Side-chain choices in a minibinder for a Flavobacteriaceae thioesterase

How can a small protein cover a surface that mixes greasy side chains, charged groups and exposed backbone, when every polar group it buries must give up water? That is the problem posed by the helices and strands of this site on a Flavobacteriaceae thioesterase. All structures and binding effects here are computed, not measured.

Target sequence: MKAFEVRWSDLDANRHLANSAYTNFMSHARMSFLIESGLDLPEMVEQNLGPVVFFEHMHYLREVLPGTGVRVSVEVAGLSRDGMFFEFHHNFYDHRGKHLAHCKMMGGWIDLHRRKLTGLPQKYLDALSRTEKAEGFKELTRADTRRHAVPVRDLE

Starting binder, 64 residues and our first working design: SAAEELAEILDEFFLRAVLEGADEAAQRRQQRKIDRFLRRAKRFFRRAKRRGIDADALLQAYRQ

Predicted starting complex, target first:
């Protein structure tokens, strides 16, 4: 898990953890997890390989007060066979282990230059495949990424 | 600093994208953000390599 200090700048006007702070903590935790898992970021950037987030579903379970440390998990709940798609779950805990929030997110890897989804190079797929998996881990298909699809509807 | 610049790059690494099925115009609207990020990240890592800055040490510090 990745630990964060909750600072006054992380709070909203009601002195609760701001929605933007949850997103920032999860982004940092995901990145730390990938580095720890052995993904070579300089090489991936040179190859135009980057991850994107399709959606994040948040559940807020308990109030987060200032001065409290927060720990955020990165739980591998799904991978596609070629590594193109991934599902992570994040659980937020205080220093006493009280469950503060839960997030289910799904994302994919893209060639940032071509703007196309891509499978992972074998060495990175192997690295992610060796990570500990969450209970209920499943092999993802493209259909899984559309479970909660929202069509684009521009205003007239 | 190099450590601060790396942290900013990595905090933006997970970009939000439109899922498969989005029209091409929506994807093009995001292109400028992606191109800027990619340019910034490549410049950072290439500069670090040229100057002998240990990128692995910076990444380890970010991880903790």
């Amino acid at each position: 898990m990745k630990a964060f200090e909750v600072r006054w700048s992380d709070l909203d006007a009601n002195r609760h953890l701001a929605n933007s702070a949850y997103t920032n903590f999860m982004s940092h935790a995901r990145m730390s997890f990938l580095i720890e898992s052995g993904l070579d970021l300089p090489e991936m950037v040179e190859q135009n390989l980057g991850p994107v987030v399709f959606f994040e579903h948040m559940h807020y379970l308990r109030e987060v007060l200032p001065g409290t440390g927060v720990r955020v998990s990165v739980e591998v709940a799904g991978l596609s066979r070629d590594g193109m798609f991934f599902e992570f779950h994040h659980n937020f805990y205080d220093h006493r282990g009280k469950h503060l929030a839960h997030c289910k997110m799904m994302g994919g890897w893209i060639d940032l230059h071509r703007r196309k989804l891509t499978g992972l190079p074998q060495k990175y797929l192997d690295a992610l495949s060796r990570t500990e998996k969450a209970e209920g881990f499943k092999e993802l298909t493209r259909a899984d990424t559309r479970r909660h699809a929202v069509p684009v509807r521009d205003l007239e | 600093s190099a450590a601060e610049e790396l942290a900013e790059i990595l905090d933006e690494f997970f970009l939000r994208a439109v899922l498969e099925g989005a029209d091409e115009a929506a994807q093009r609207r995001q292109q400028r953000k992606i191109d800027r990020f990619l340019r910034r990240a490549k410049r950072f890592f290439r500069r670090a390599k040229r100057r002998g800055i240990d990128a692995d040490a910076l990444l380890q510090a970010y991880r903790q």

1. Problem: What happens if we change binder Arg63 to Ala, in helix 3? Solution: Computed binding goes up sharply, and Ala63 is carried forward. Alanine still rests against target Ser32 and Ile35, giving up arginine's contact with Glu36 and backbone hydrogen bond to Lys2. Lost contacts hardly explain a gain, but this spot may suit a small side chain.

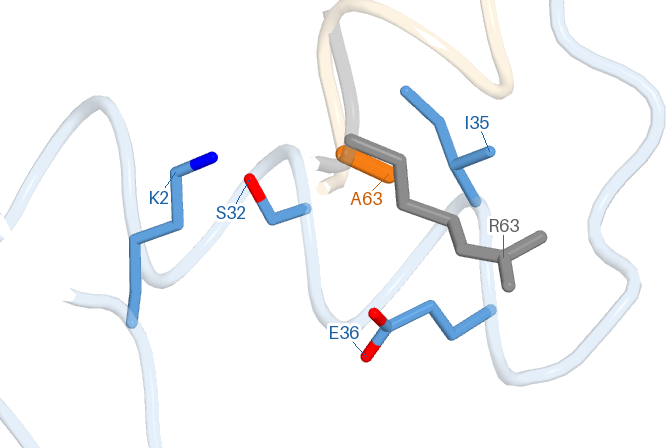
Arg63 to Ala near target Lys2, Ser32, Ile35 and Glu36, with the old side chain gray, the new one orange and target residues blue. The close-ups each come from a single predicted structure, whose polar contacts are dashed; the text counts only contacts that most of the models share.

2. Problem: What about Gln31 to Trp and Arg46 to Lys in helix 2, with Ala63 to Asn? Solution: Predicted affinity decreases greatly. Trp31 trades hydrogen bonds to target Leu112, His113 and Arg115 for packing, and Lys46 loses the salt bridge to target Glu46. Asn63 gains hydrogen bonds to target Lys2 and Ser32. No single replacement can be blamed.

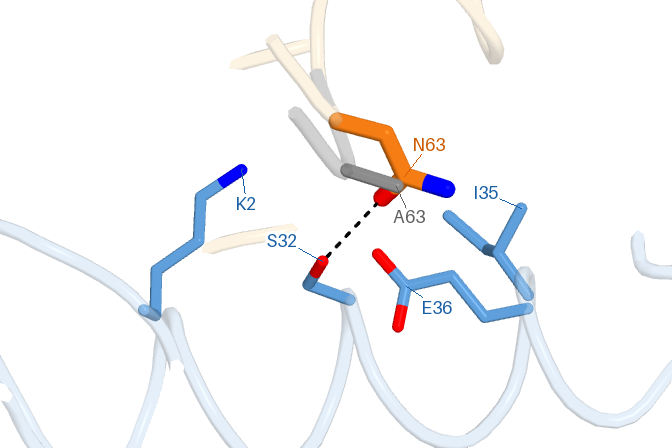
Ala63 to Asn near target Lys2, Ser32, Ile35 and Glu36.

3. Problem: How does Lys42 to Tyr fare in helix 2? Solution: It is far inferior by the score. Lysine lies along target Val45 and Glu46 and hydrogen-bonds to Asn48. A rigid ring may fit poorly there, but tyrosine cannot be placed reliably, so the cause is uncertain.

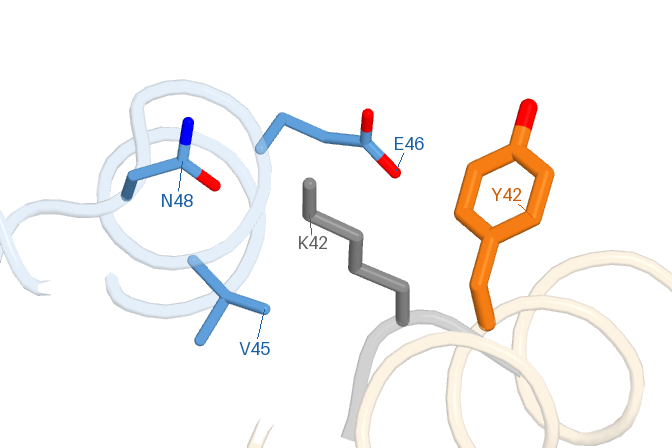
Lys42 to Tyr, overlaid on the earlier design's pose, near target Val45, Glu46 and Asn48.

4. Problem: What follows from Phe13 to Ile, in helix 1? Solution: Computed binding goes down. The ring touches target Met31, Val45 and Pro51, whereas isoleucine reaches only Met31. Both are hydrophobic, so reach and shape probably make the difference.

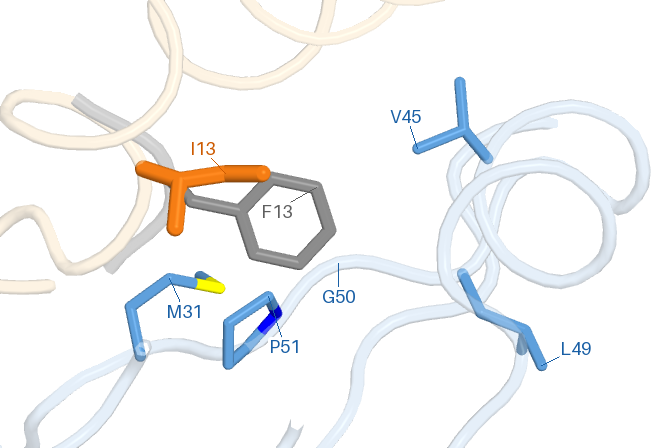
Phe13 to Ile near target Met31, Val45 and Pro51.

5. Problem: And Tyr62 to Val, in helix 3? Solution: The replacement is computed to be strongly unfavorable. Tyrosine covers target His28 and Met31 and makes backbone hydrogen bonds to Lys2 and His28. Valine merely grazes Lys2, and is probably too short to cover this patch.

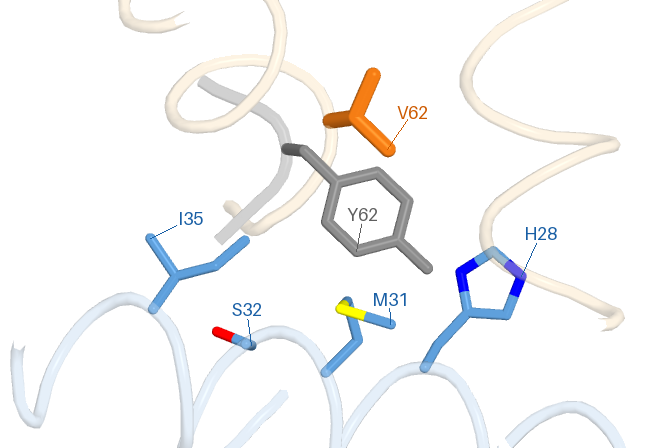
Tyr62 to Val near target His28 and Met31.

6. Problem: What does Leu10 to Glu do in helix 1? Solution: Predicted affinity decreases steeply. Leucine sits against target Met31, a nonpolar neighbor that would offer a carboxylate little in return for lost water. That explanation is tentative, since the glutamate's position is uncertain.

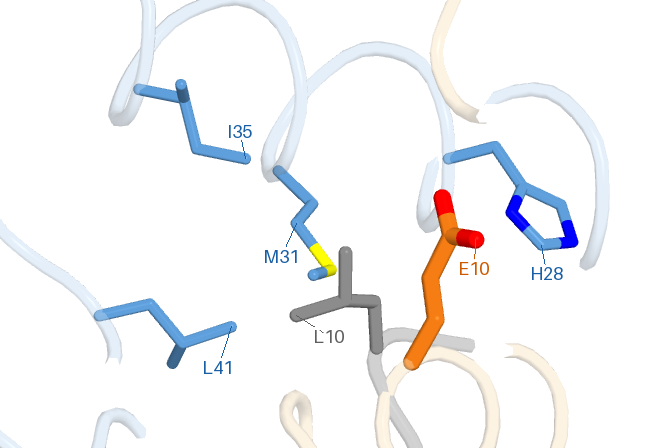
Leu10 to Glu near target Met31, Ile35 and Leu41.

7. Problem: What comes of Leu19 to Ile, in the loop after helix 1? Solution: Computed binding is essentially unchanged, and the working design keeps leucine. Contact shifts from target Leu117 to Val52 and Ile110, apparently an even exchange of hydrophobic partners.

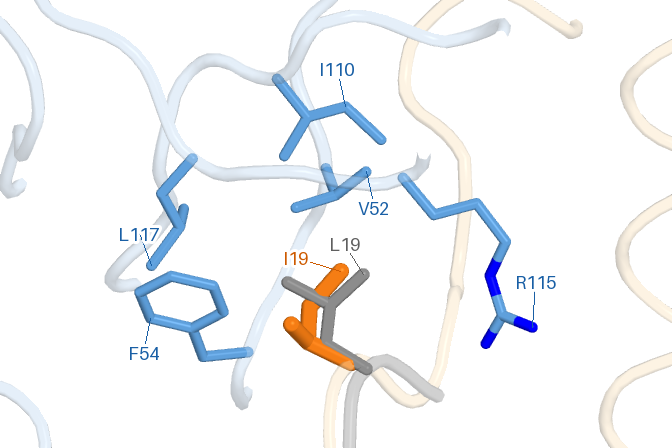
Leu19 to Ile near target Val52, Ile110 and Leu117.

8. Problem: In the same loop, what about Phe14 to Trp? Solution: Predicted affinity increases, and Trp14 joins the working design. Both rings contact target Arg30, Met31, Leu34, Pro51, Val53 and Phe86. With the partners unchanged, we can only infer that the larger indole fills this mostly nonpolar pocket more completely.

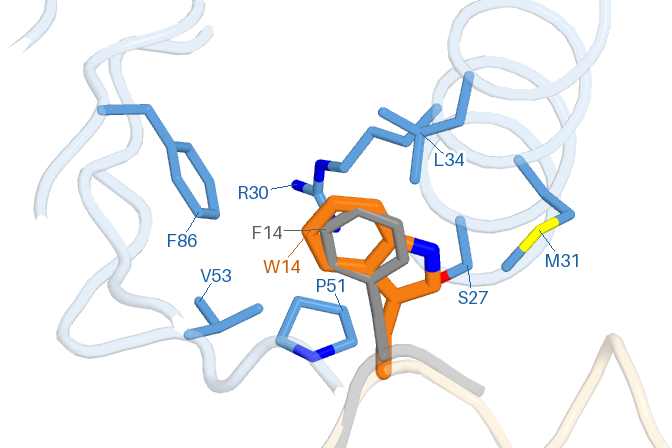
Phe14 to Trp near target Arg30, Met31, Leu34, Pro51, Val53 and Phe86.

9. Problem: What if a loop charge is reversed, Arg16 to Glu? Solution: The variant is inferior by the score. Arginine forms a salt bridge with target Glu56, though it lies near the like charge of Arg30. Glutamate only brushes target Val53, and binder Leu15 loses a backbone hydrogen bond to target Pro51. These losses seem to outweigh any relief from repulsion.

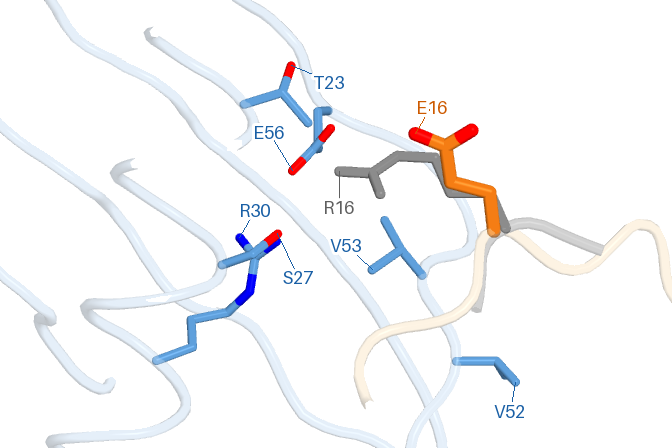
Arg16 to Glu near target Arg30, Val53 and Glu56.

10. Problem: Next door, how does Ala17 to Lys fare? Solution: Computed binding goes down. Alanine scarcely reaches target Val52, while lysine leans on it and pairs its backbone with Val53. Binder Ala63 loses a backbone hydrogen bond to target Ser32, but the contacts give no clear explanation.

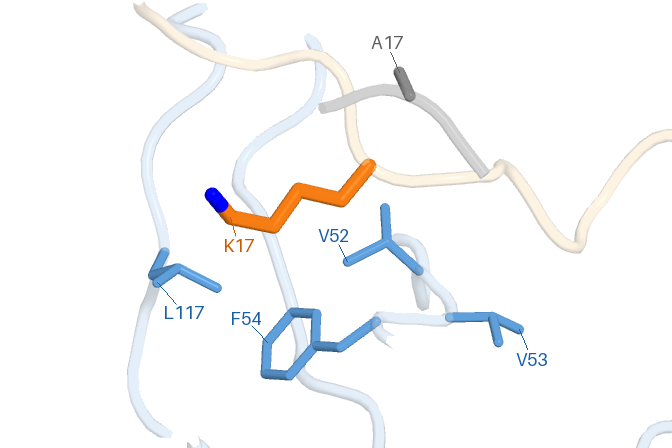
Ala17 to Lys near target Val52 and Val53.

11. Problem: What results from Leu19 to Asp and Glu20 to Gln in the loop, with Ala63 to Leu? Solution: The combination is computed to be highly unfavorable. Asp19 abandons leucine's packing against target Ile110 and Leu117, and position 20 has no stable partner either way. Leu63 touches target Met31 and Ser32 instead of Ser32 and Ile35, while binder Trp14 loses Met31. Crowding is possible, but the three effects cannot be separated.

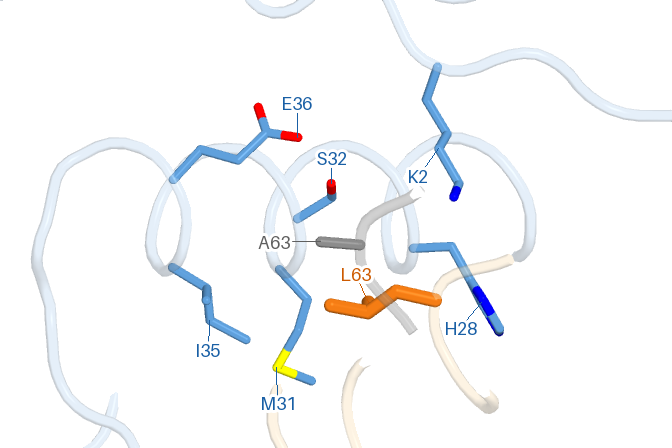
Ala63 to Leu near target Met31, Ser32 and Ile35.

12. Problem: What does Gln31 to Tyr do in helix 2? Solution: Predicted affinity decreases. Glutamine hydrogen-bonds to the backbone of target Leu112 and His113. Tyrosine bonds to the Arg115 backbone instead and spreads over Ile110, Leu112, Arg115 and Lys116, while binder Arg16 loses its salt bridge. The slim amide may suit this target loop better than a ring.

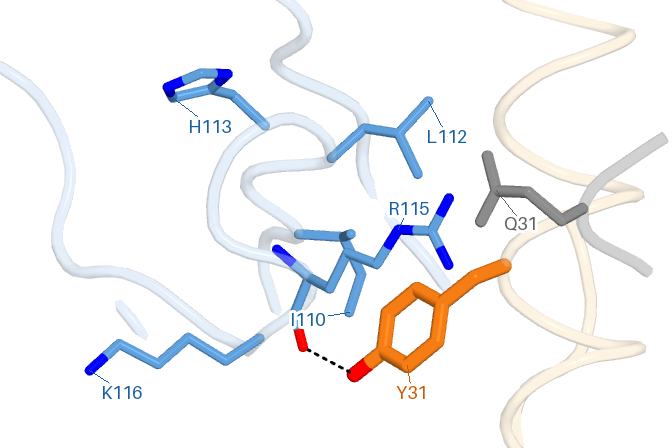
Gln31 to Tyr near target Leu112, His113 and Arg115.

13. Problem: What about three loop replacements together, Leu15 to Phe, Leu19 to Ser and Gly21 to Asp? Solution: This variant is superior by the score, and all three are kept. Phe15 meets target Leu112 rather than Val52, retaining the backbone bond to Val53 but not Pro51. Ser19 leaves target Ile110 and Leu117, and Asp21 reaches target Val152 where glycine had no lasting contact. The loop may settle better overall, but no replacement earns the credit alone.

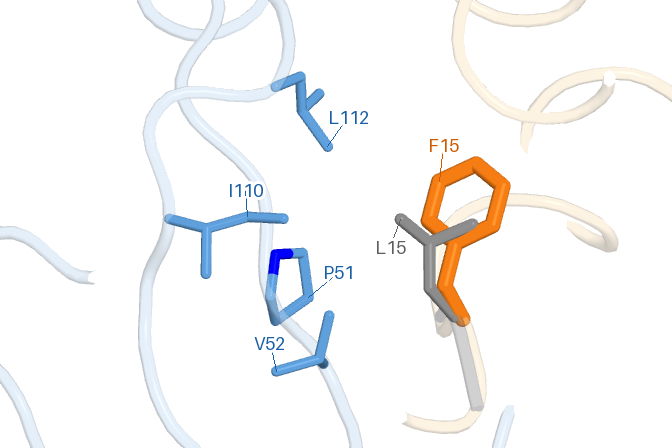
Leu15 to Phe near target Pro51, Val52 and Leu112.

14. Problem: Back in helix 1, what follows from Phe13 to Met? Solution: Computed binding goes down. Phenylalanine now spans target Met31, Leu41, Gly50, Pro51 and Trp109, and methionine keeps only Met31 and Pro51. As with isoleucine, a nonpolar chain seems unable to match the broad ring.

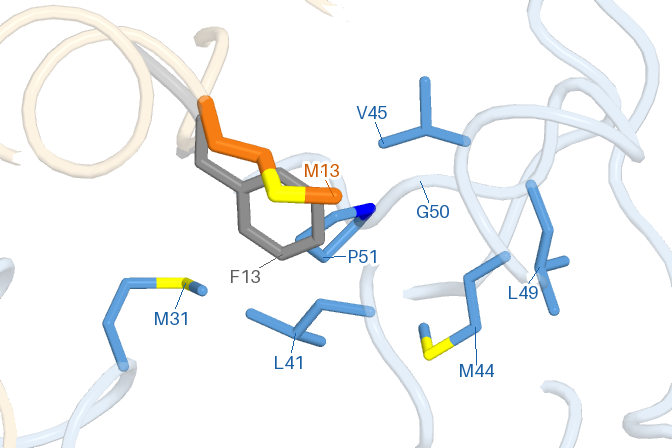
Phe13 to Met near target Met31, Leu41, Gly50 and Pro51.

15. Problem: How about Phe13 to Trp, with Leu59 to Gln in helix 3 and Gln64 to Ala at the chain's end? Solution: The set is computed to be unfavorable. Trp13 gains target Met44 but loses Trp109. Gln59 keeps leucine's nonpolar neighbors, target Ile35, Leu41 and Pro42, and adds hydrogen bonds to Asp40 and the Leu41 backbone. Ala64 preserves the backbone bond to target Lys2. An oversized ring or a partly buried amide could be responsible, but neither is tested alone.

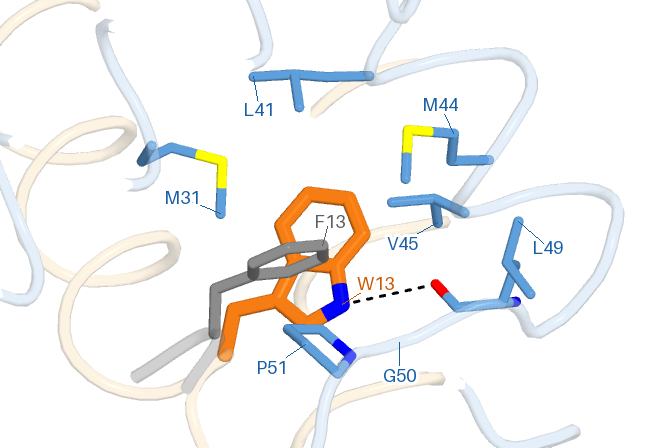
Phe13 to Trp near target Met31, Leu41, Met44 and Pro51.

16. Problem: What happens with Phe15 to Lys, Tyr62 to Ser and Gln64 to Ile? Solution: Predicted affinity decreases greatly. Lys15 holds the backbone bond to target Val53 but lets go of Leu112. Ser62 loses target His28 and Met31, and Ile64 loses the bond to target Lys2. The result echoes Tyr62 to Val, although all three replacements may contribute.

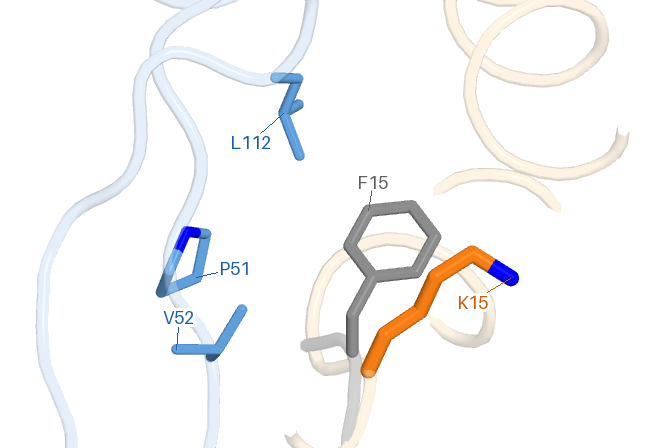
Phe15 to Lys near target Pro51, Val52 and Leu112.

The best design overall is variant 13, carrying Trp14, Phe15, Ser19, Asp21 and Ala63. Its predicted binding is far better than that of the start, and its interface is modelled with confidence.

Final sequence: SAAEELAEILDEFWFRAVSEDADEAAQRRQQRKIDRFLRRAKRFFRRAKRRGIDADALLQAYAQ

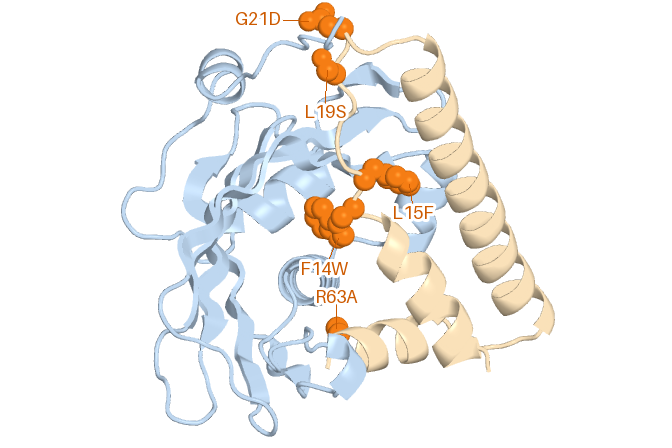
The final complex, with the target pale blue, the binder pale orange and side chains that differ from the start as orange spheres.

What, then, does this target want? The predictions favor hydrophobic cover around target Met31 and Pro51, supplied by binder Leu10, Phe13, Trp14 and Tyr62, with a small alanine at position 63. In the favored design, the backbone of binder Phe15 and Ala17 pairs with target Val53. Helix 2 adds nonpolar packing against target Val45 and Leu112, along with polar links from binder Gln31, Lys42 and Arg46. Binder position 19 appears more forgiving.

The predictions argue against removing the rings at binder positions 13 and 62, placing glutamate at 10 or 16, lysine at 17 or arginine at 63, and exchanging the flexible polar side chains at 31 and 42 for tyrosine. They also favor fit over sheer extent of contact, since a side chain can touch more of the target and still lower computed binding.